# A nanobody against a Stomatobaculum thioredoxin family protein

This site on a thioredoxin family protein from Stomatobaculum poses a mixed chemical problem. Its loops expose nonpolar side chains and backbone groups right beside a stretch rich in acidic residues, so a binder has to cover greasy surface while accommodating charge. All structures and outcomes here are model-based predictions, with no experimental test behind them.

Target sequence: MTVEIKQYGAETCAPCVAIRRKLEEWQQAHPTVIYRYLPIEDHQEEAAQKGILSVPTVIAVIDGTEVAREAGYFSLDKMLTRLERYMKMAGEAES

Starting nanobody: QVQLVESGGGLVQAGGSLRLSCAASGSTVSTSIAGWYRQAPGKQRELVAAIAPSGRLKYADSVKGRFTISRDNAKNTVYLQMNSLKPGDTAVYYCNLWSYRDGMYFAYWGQGTQVTVSS

In silico complex, binder last:
Amino acid sequence: MTVEIKQYGAETCAPCVAIRRKLEEWQQAHPTVIYRYLPIEDHQEEAAQKGILSVPTVIAVIDGTEVAREAGYFSLDKMLTRLERYMKMAGEAES
Amino acid sequence: QVQLVESGGGLVQAGGSLRLSCAASGSTVSTSIAGWYRQAPGKQRELVAAIAPSGRLKYADSVKGRFTISRDNAKNTVYLQMNSLKPGDTAVYYCNLWSYRDGMYFAYWGQGTQVTVSS
């Protein structure tokens, strides 16, 4: 099982920095999760093709499939709690 | 309310030139990430060129040396100069701005302008 969190942001974006800090801390407790910070200045084509219309936007991907997307005002803690539950349930099914 | 109005498309023979314009209102081009994209039938929209507020430029490999993105901050307009046009450049060209508002960036798109390059 491959879990990836993609955060689309921008070079000058205070809310993006705040989310980045929280995700970097969270990822330290979940070292098998891939976290990528993706400034739109460098990832514009990907953002366009994924229909991303604002930053910050956070996308969770499991085995290449997008399973969650949050943009604007949202609870990052609730999103991460749901993702942790998915990973636990999926790990139990594999065993 | 942000509006992007594209113009300058048309039919041109291979080897020719066109200049696309994107006039913006309701947003400031100089503080936005501006881009030109194109979409040919049956293909995904691809980035052609971009200019950041810092002035940093980005080009698709297929257009490097032939296309130039620029902006005129006084006219609040983004340009794409297209030289040495090839039939493979035929597409609908879209203007895009990522505009800063209320601590976030929002993407806005124009309606597109057709560029057709005949051999």

Numbering runs sequentially along each chain and follows no antibody scheme.

The starting binder laid CDR3 along target residues Ile52 to Pro56, reached the acidic patch with CDR2, and rested its framework on a helix. Each variant was built on, and compared with, the best design so far.

## CDR3 and the target's loops

Met104Tyr left predicted affinity about level and was not kept. The tyrosine retained target Pro56 but exchanged Gly72 and Tyr73 for Pro15, apparently an even trade.

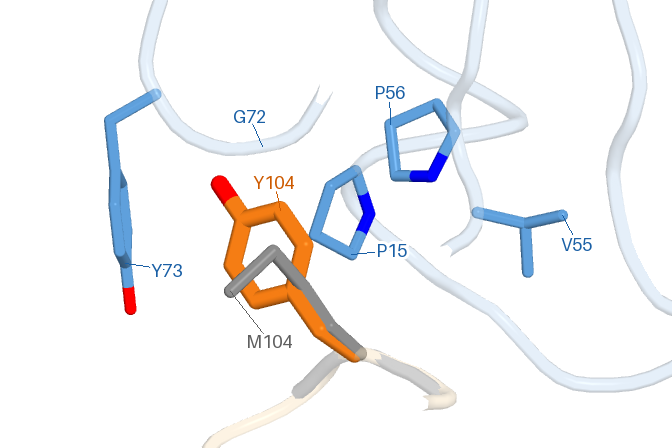
Met104Tyr near target Pro15, Pro56, Gly72 and Tyr73, with the old side chain gray, the new one orange and target residues blue. These views use one predicted model apiece and draw its polar contacts as dashes; the text counts only contacts that most of the models share.

Tyr105Asp + Phe106Gly brought a large predicted loss, with no reliable placement of the binder. Tyr105 had packed against target Ala10, Cys13 and Val55 and hydrogen-bonded to Thr12, while Phe106 had covered Ser54. Removing both rings and adding an acid near an acidic surface could each have hurt.

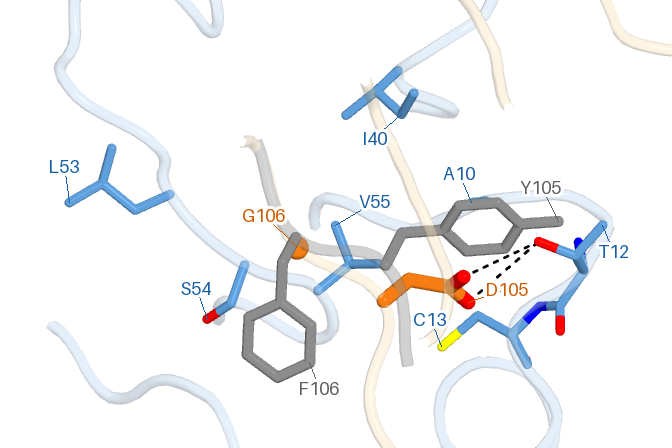
Tyr105Asp + Phe106Gly beside target Ala10, Thr12, Cys13, Ser54 and Val55.

Tyr100Leu + Met104Ile made no real difference in the prediction and was set aside. Neither residue at binder position 100 held a lasting contact, and Ile104 kept target Gly72 and Tyr73 while giving up Pro56.

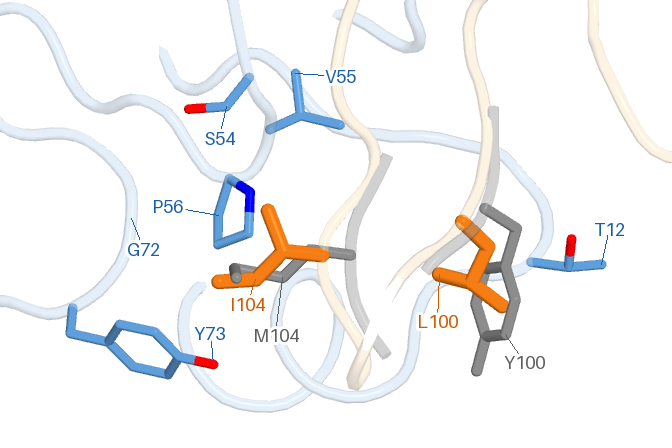
Tyr100Leu + Met104Ile with target Thr12, Pro56, Gly72 and Tyr73.

## The nonpolar patch and its borders

With Arg56His + Trp98Thr, predicted affinity fell sharply and the binder's position became uncertain. Trp98 had spread across target Ile40 and Ile52 through Val55, a surface too broad for threonine. Arg56 had formed salt bridges to target Glu11 and Asp42, which a mostly neutral histidine would replace poorly.

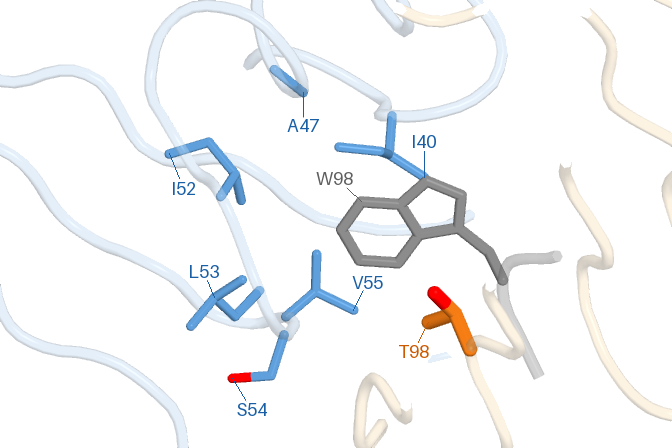
Trp98Thr against target Ile40, Ile52, Leu53, Ser54 and Val55.

Ile33Glu + Trp98Val also came out far behind in the prediction, without a dependable pose. Valine is nonpolar but much smaller than tryptophan, and the glutamate put negative charge where Ile33 had packed on target Ile40 and Glu41. Losing Trp98 was a plausible common cause, though it was never changed alone.

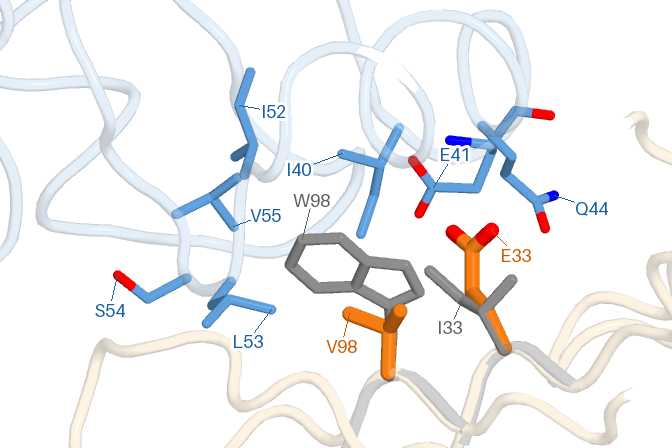
Ile33Glu + Trp98Val laid onto the earlier design's pose, near target Ile40, Glu41, Leu53 and Val55.

A large predicted loss followed Arg56Trp + Ala107Lys, which left the complex poorly defined. The tryptophan removed the charge that had paired with target Glu11 and Asp42. The lysine was long and charged where Ala107 had sat against target Leu53, their backbones hydrogen-bonded.

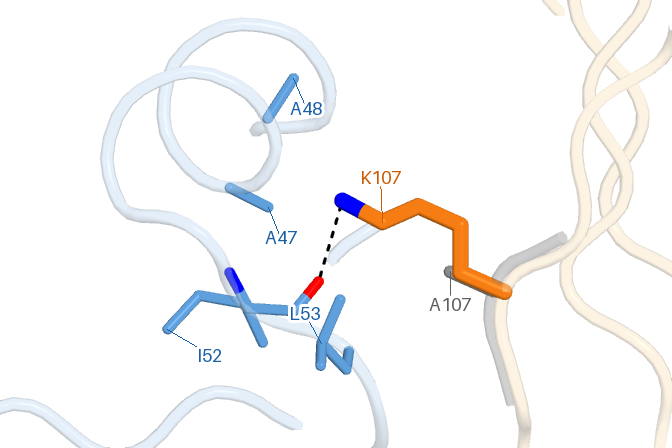
Ala107Lys among target Ala47, Ala48, Ile52 and Leu53.

## Around the target's cysteine motif

Gly103Ile gave a predicted gain and became the best design so far. Glycine had only grazed target Cys13 and Pro15, whereas isoleucine packed on the proline ring. That nonpolar contact seemingly outweighed the loss of binder Arg56's salt bridge to target Glu11.

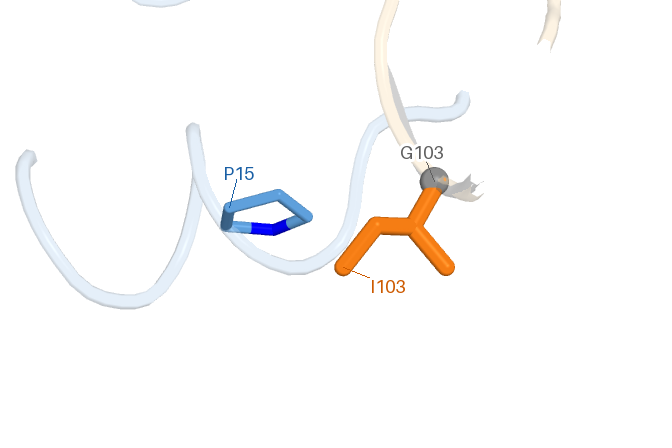
Gly103Ile beside target Pro15.

Predicted affinity dropped steeply with Ala50Val + Phe106Ile, and no trustworthy pose emerged. Ala50 had just brushed target Gln44, and Phe106 had lain on Ser54. Crowding by valine or loss of the flat ring might have been responsible.

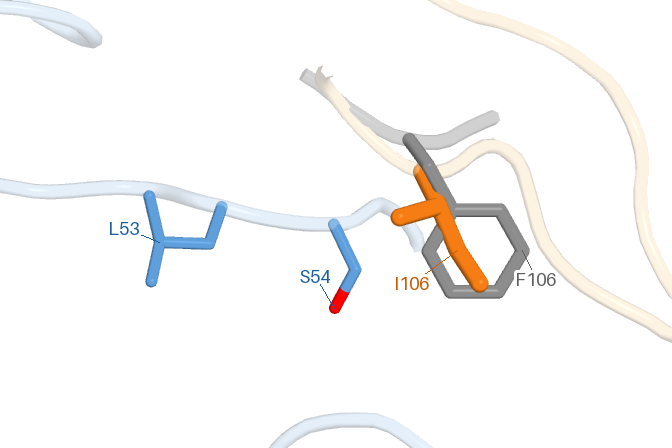
Phe106Ile next to target Leu53 and Ser54.

Tyr105Lys came out behind in the prediction and was dropped. Lysine kept target Ala10, a hydrogen bond to Thr12 and the backbone pairing with Val55, and binder Tyr100 now bonded to Thr12 too. A new salt bridge to target Glu41 apparently did not repay the ring's lost packing on Cys13 and Val55.

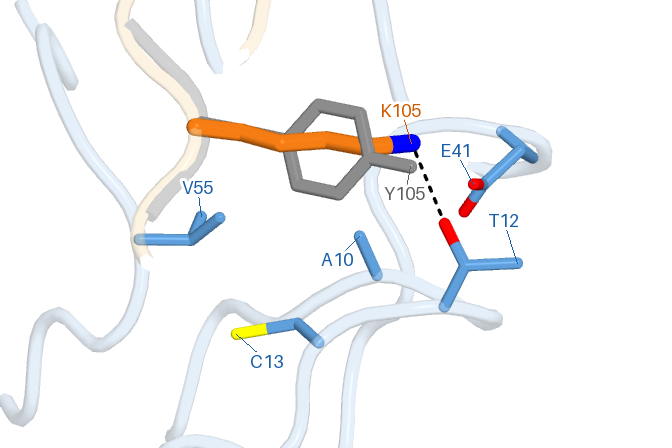
Tyr105Lys with target Ala10, Thr12, Cys13, Glu41 and Val55.

With Tyr100Lys + Tyr105Lys, predicted affinity rose, and both changes were carried forward alongside Ile103. Lys105 now hydrogen-bonded to the backbone of target Glu11 instead of pairing with Glu41. The comparison with the preceding variant showed that Lys100 made the difference in this setting, yet it held no stable contact. Longer-range attraction to the acidic surface or an altered loop shape were possible explanations.

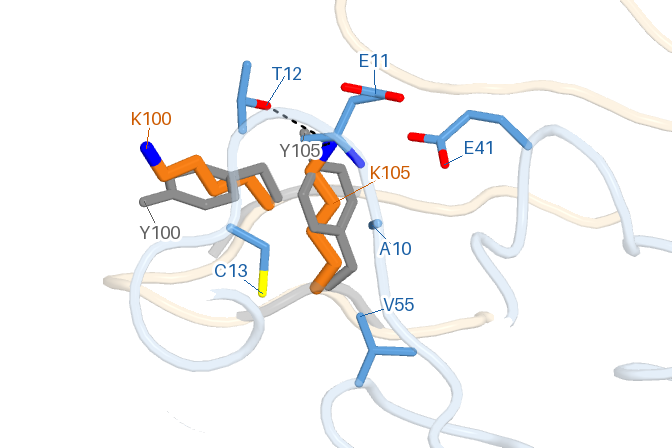
Tyr100Lys + Tyr105Lys near target Ala10, Glu11, Thr12 and Val55.

Lys100Arg + Ala107Leu produced a large predicted loss. Position 100 stayed free of the target, and Leu107 kept alanine's packing and backbone bond with target Leu53. Binder Gln44 lost target Gln49 and the CDR2 contacts shifted, perhaps to accommodate the bulkier leucine, but the contacts did not explain so steep a fall.

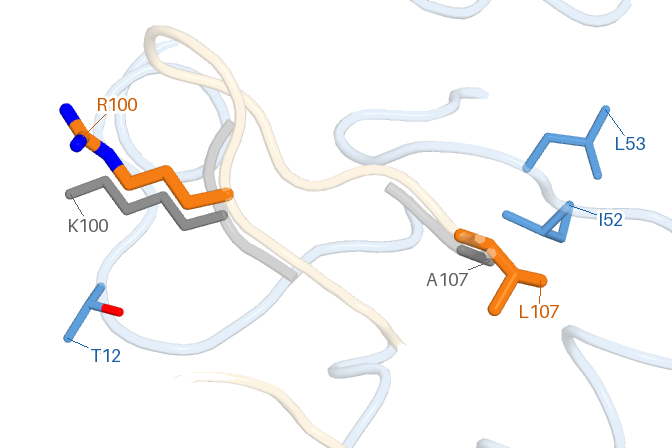
Lys100Arg + Ala107Leu with target Thr12, Ile52 and Leu53.

## The acidic patch and neighboring contacts

Ala34Gly was essentially neutral in the prediction and was not adopted. Neither version of this CDR1 residue engaged the target consistently.

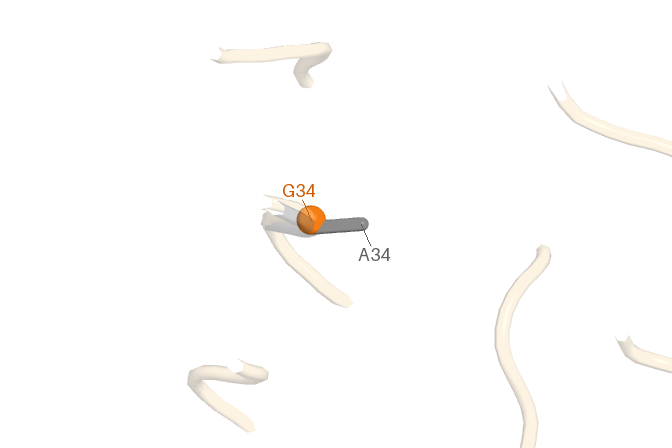
Ala34Gly, with no target residue close enough to be drawn.

Ile33Lys + Lys105Arg fell far behind in the prediction, and the binder shifted. Lys33 hydrogen-bonded to target Gln44 where isoleucine had packed on Glu41. Arg105 moved to target Leu53 and Ser54, losing the bonds to Glu11, Thr12 and Val55, and the framework let go of target Gln49. Positive charge was evidently not useful everywhere.

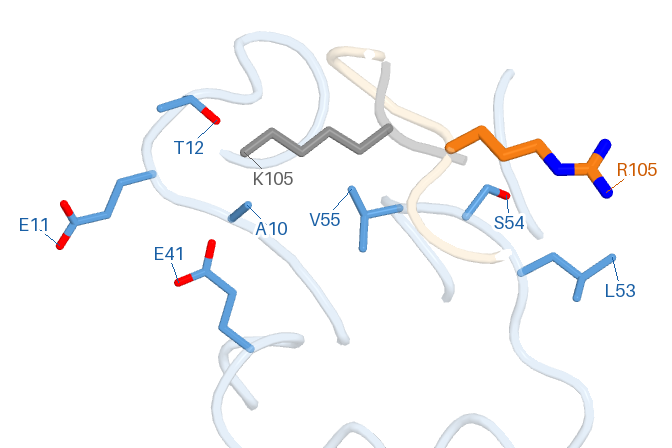
Lys105Arg among target Glu11, Thr12, Leu53, Ser54 and Val55.

Ala52Leu + Ile103Gly came out ahead in the prediction and became the best design so far. Leu52 packed on target Glu41, which alanine had not reached, while the restored glycine only skimmed target Thr12 to Pro15. Binder Ile33 regained target Ile40, Arg56 paired with Asp42, and Lys58 bonded to target Gln44. Since isoleucine had earlier beaten glycine, leucine was the likelier contributor, though it was not tested alone.

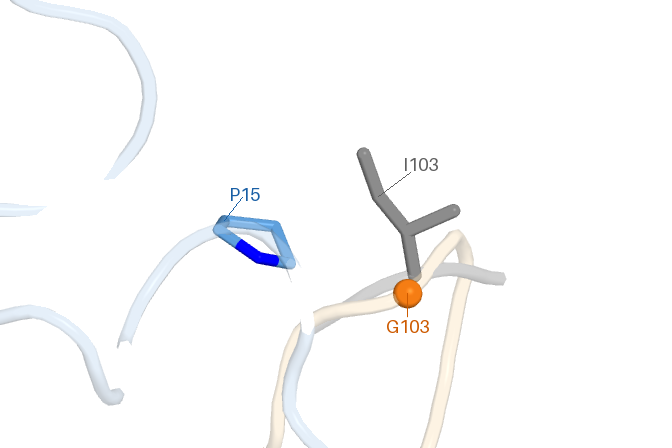
Ile103Gly beside target Pro15.

Ala50Gln lowered predicted affinity. The glutamine hydrogen-bonded to target Glu41's backbone and packed on target Gln44, but binder Leu47 and Lys58 lost their contacts with that residue. The longer side chain seemed to displace useful neighbors.

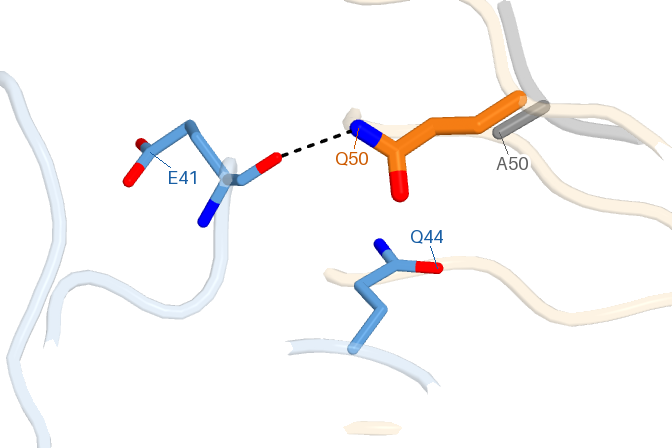
Ala50Gln with target Glu41 and Gln44.

## The CDR3 contacts

Lys100His + Gly103Ile gave a predicted loss. Histidine kept the hydrogen bond that Lys100 by then made to target Thr12's backbone. Ile103 packed on target Pro15 again, but binder Met104 lost its own contact there. Either the reduced charge or competition for the proline could have mattered.

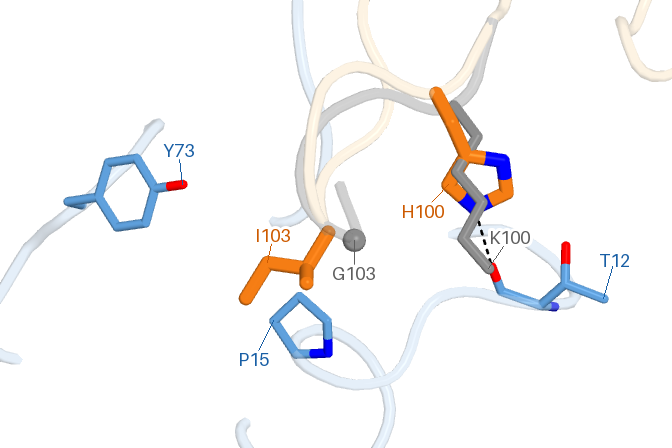
Lys100His + Gly103Ile near target Thr12, Pro15 and Tyr73.

Predicted affinity barely moved with Met104Arg + Lys105Tyr, so neither change was retained. Arg104 still packed on target Pro15, Pro56 and Tyr73 and hydrogen-bonded to Gly72's backbone. Tyr105 exchanged lysine's bond to target Glu11 for packing on Cys13 and Ile40, keeping the bonds to Thr12 and Val55.

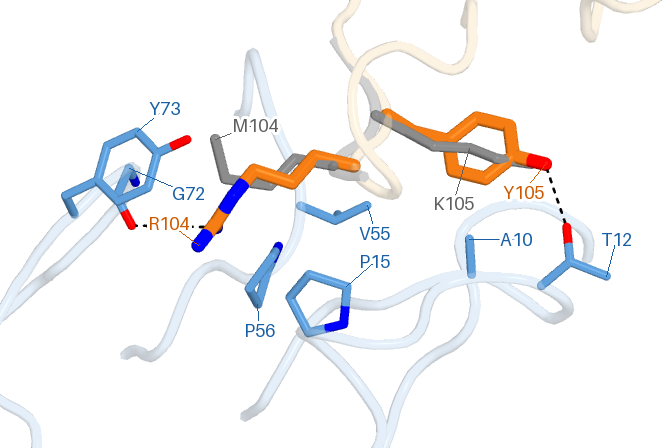
Met104Arg + Lys105Tyr with target Thr12, Pro15, Val55, Pro56, Gly72 and Tyr73.

Arg56Lys + Ala107Val finished about even in the prediction and was not kept. Lys56 lacked arginine's salt bridge to target Asp42, while Val107 preserved the packing and backbone bond with Leu53. That salt bridge appeared dispensable, unless valine compensated for it.

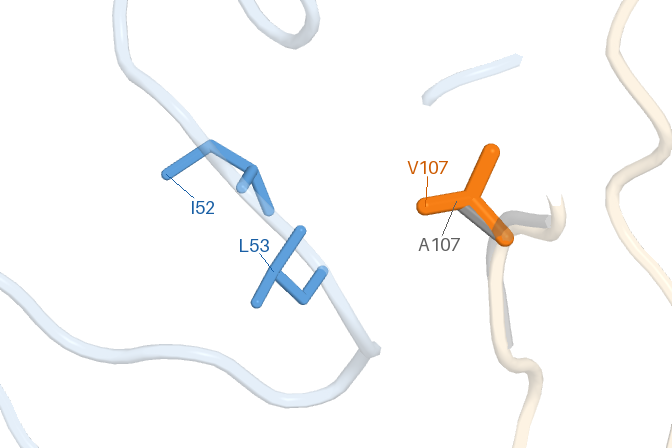
Ala107Val against target Ile52 and Leu53.

## What the target asks of a binder

The best design overall carried Ala52Leu + Tyr100Lys + Tyr105Lys, with position 103 back at glycine. It came out far ahead of the start in the prediction, with a confidently modelled interface.

Final nanobody: QVQLVESGGGLVQAGGSLRLSCAASGSTVSTSIAGWYRQAPGKQRELVAAILPSGRLKYADSVKGRFTISRDNAKNTVYLQMNSLKPGDTAVYYCNLWSKRDGMKFAYWGQGTQVTVSS

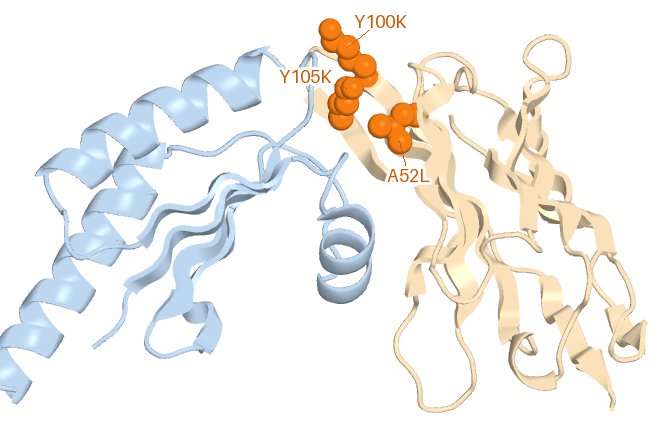
The final complex, with the target pale blue, the binder pale orange and side chains that differ from the start as orange spheres.

The predictions favored keeping binder Trp98 across the nonpolar patch, Phe106 on target Ser54, and the backbone bonds from binder positions 105 and 107 to target Val55 and Leu53. Position 105 worked with tyrosine, or with lysine when Lys100 accompanied it, and 107 with alanine or valine. Nonpolar Ile33 and Leu52 suited the surface around target Ile40 and Glu41, with a small alanine at binder position 50 and the framework against the helix. Position 104 was permissive, and isoleucine at 103 helped only in the earlier setting.

The predictions went against shrinking Trp98, replacing Phe106, charging position 33, putting aspartate or arginine at 105, and placing long side chains at 50 or 107. Most of those warnings came from paired changes, so the blame on any one residue remained an inference.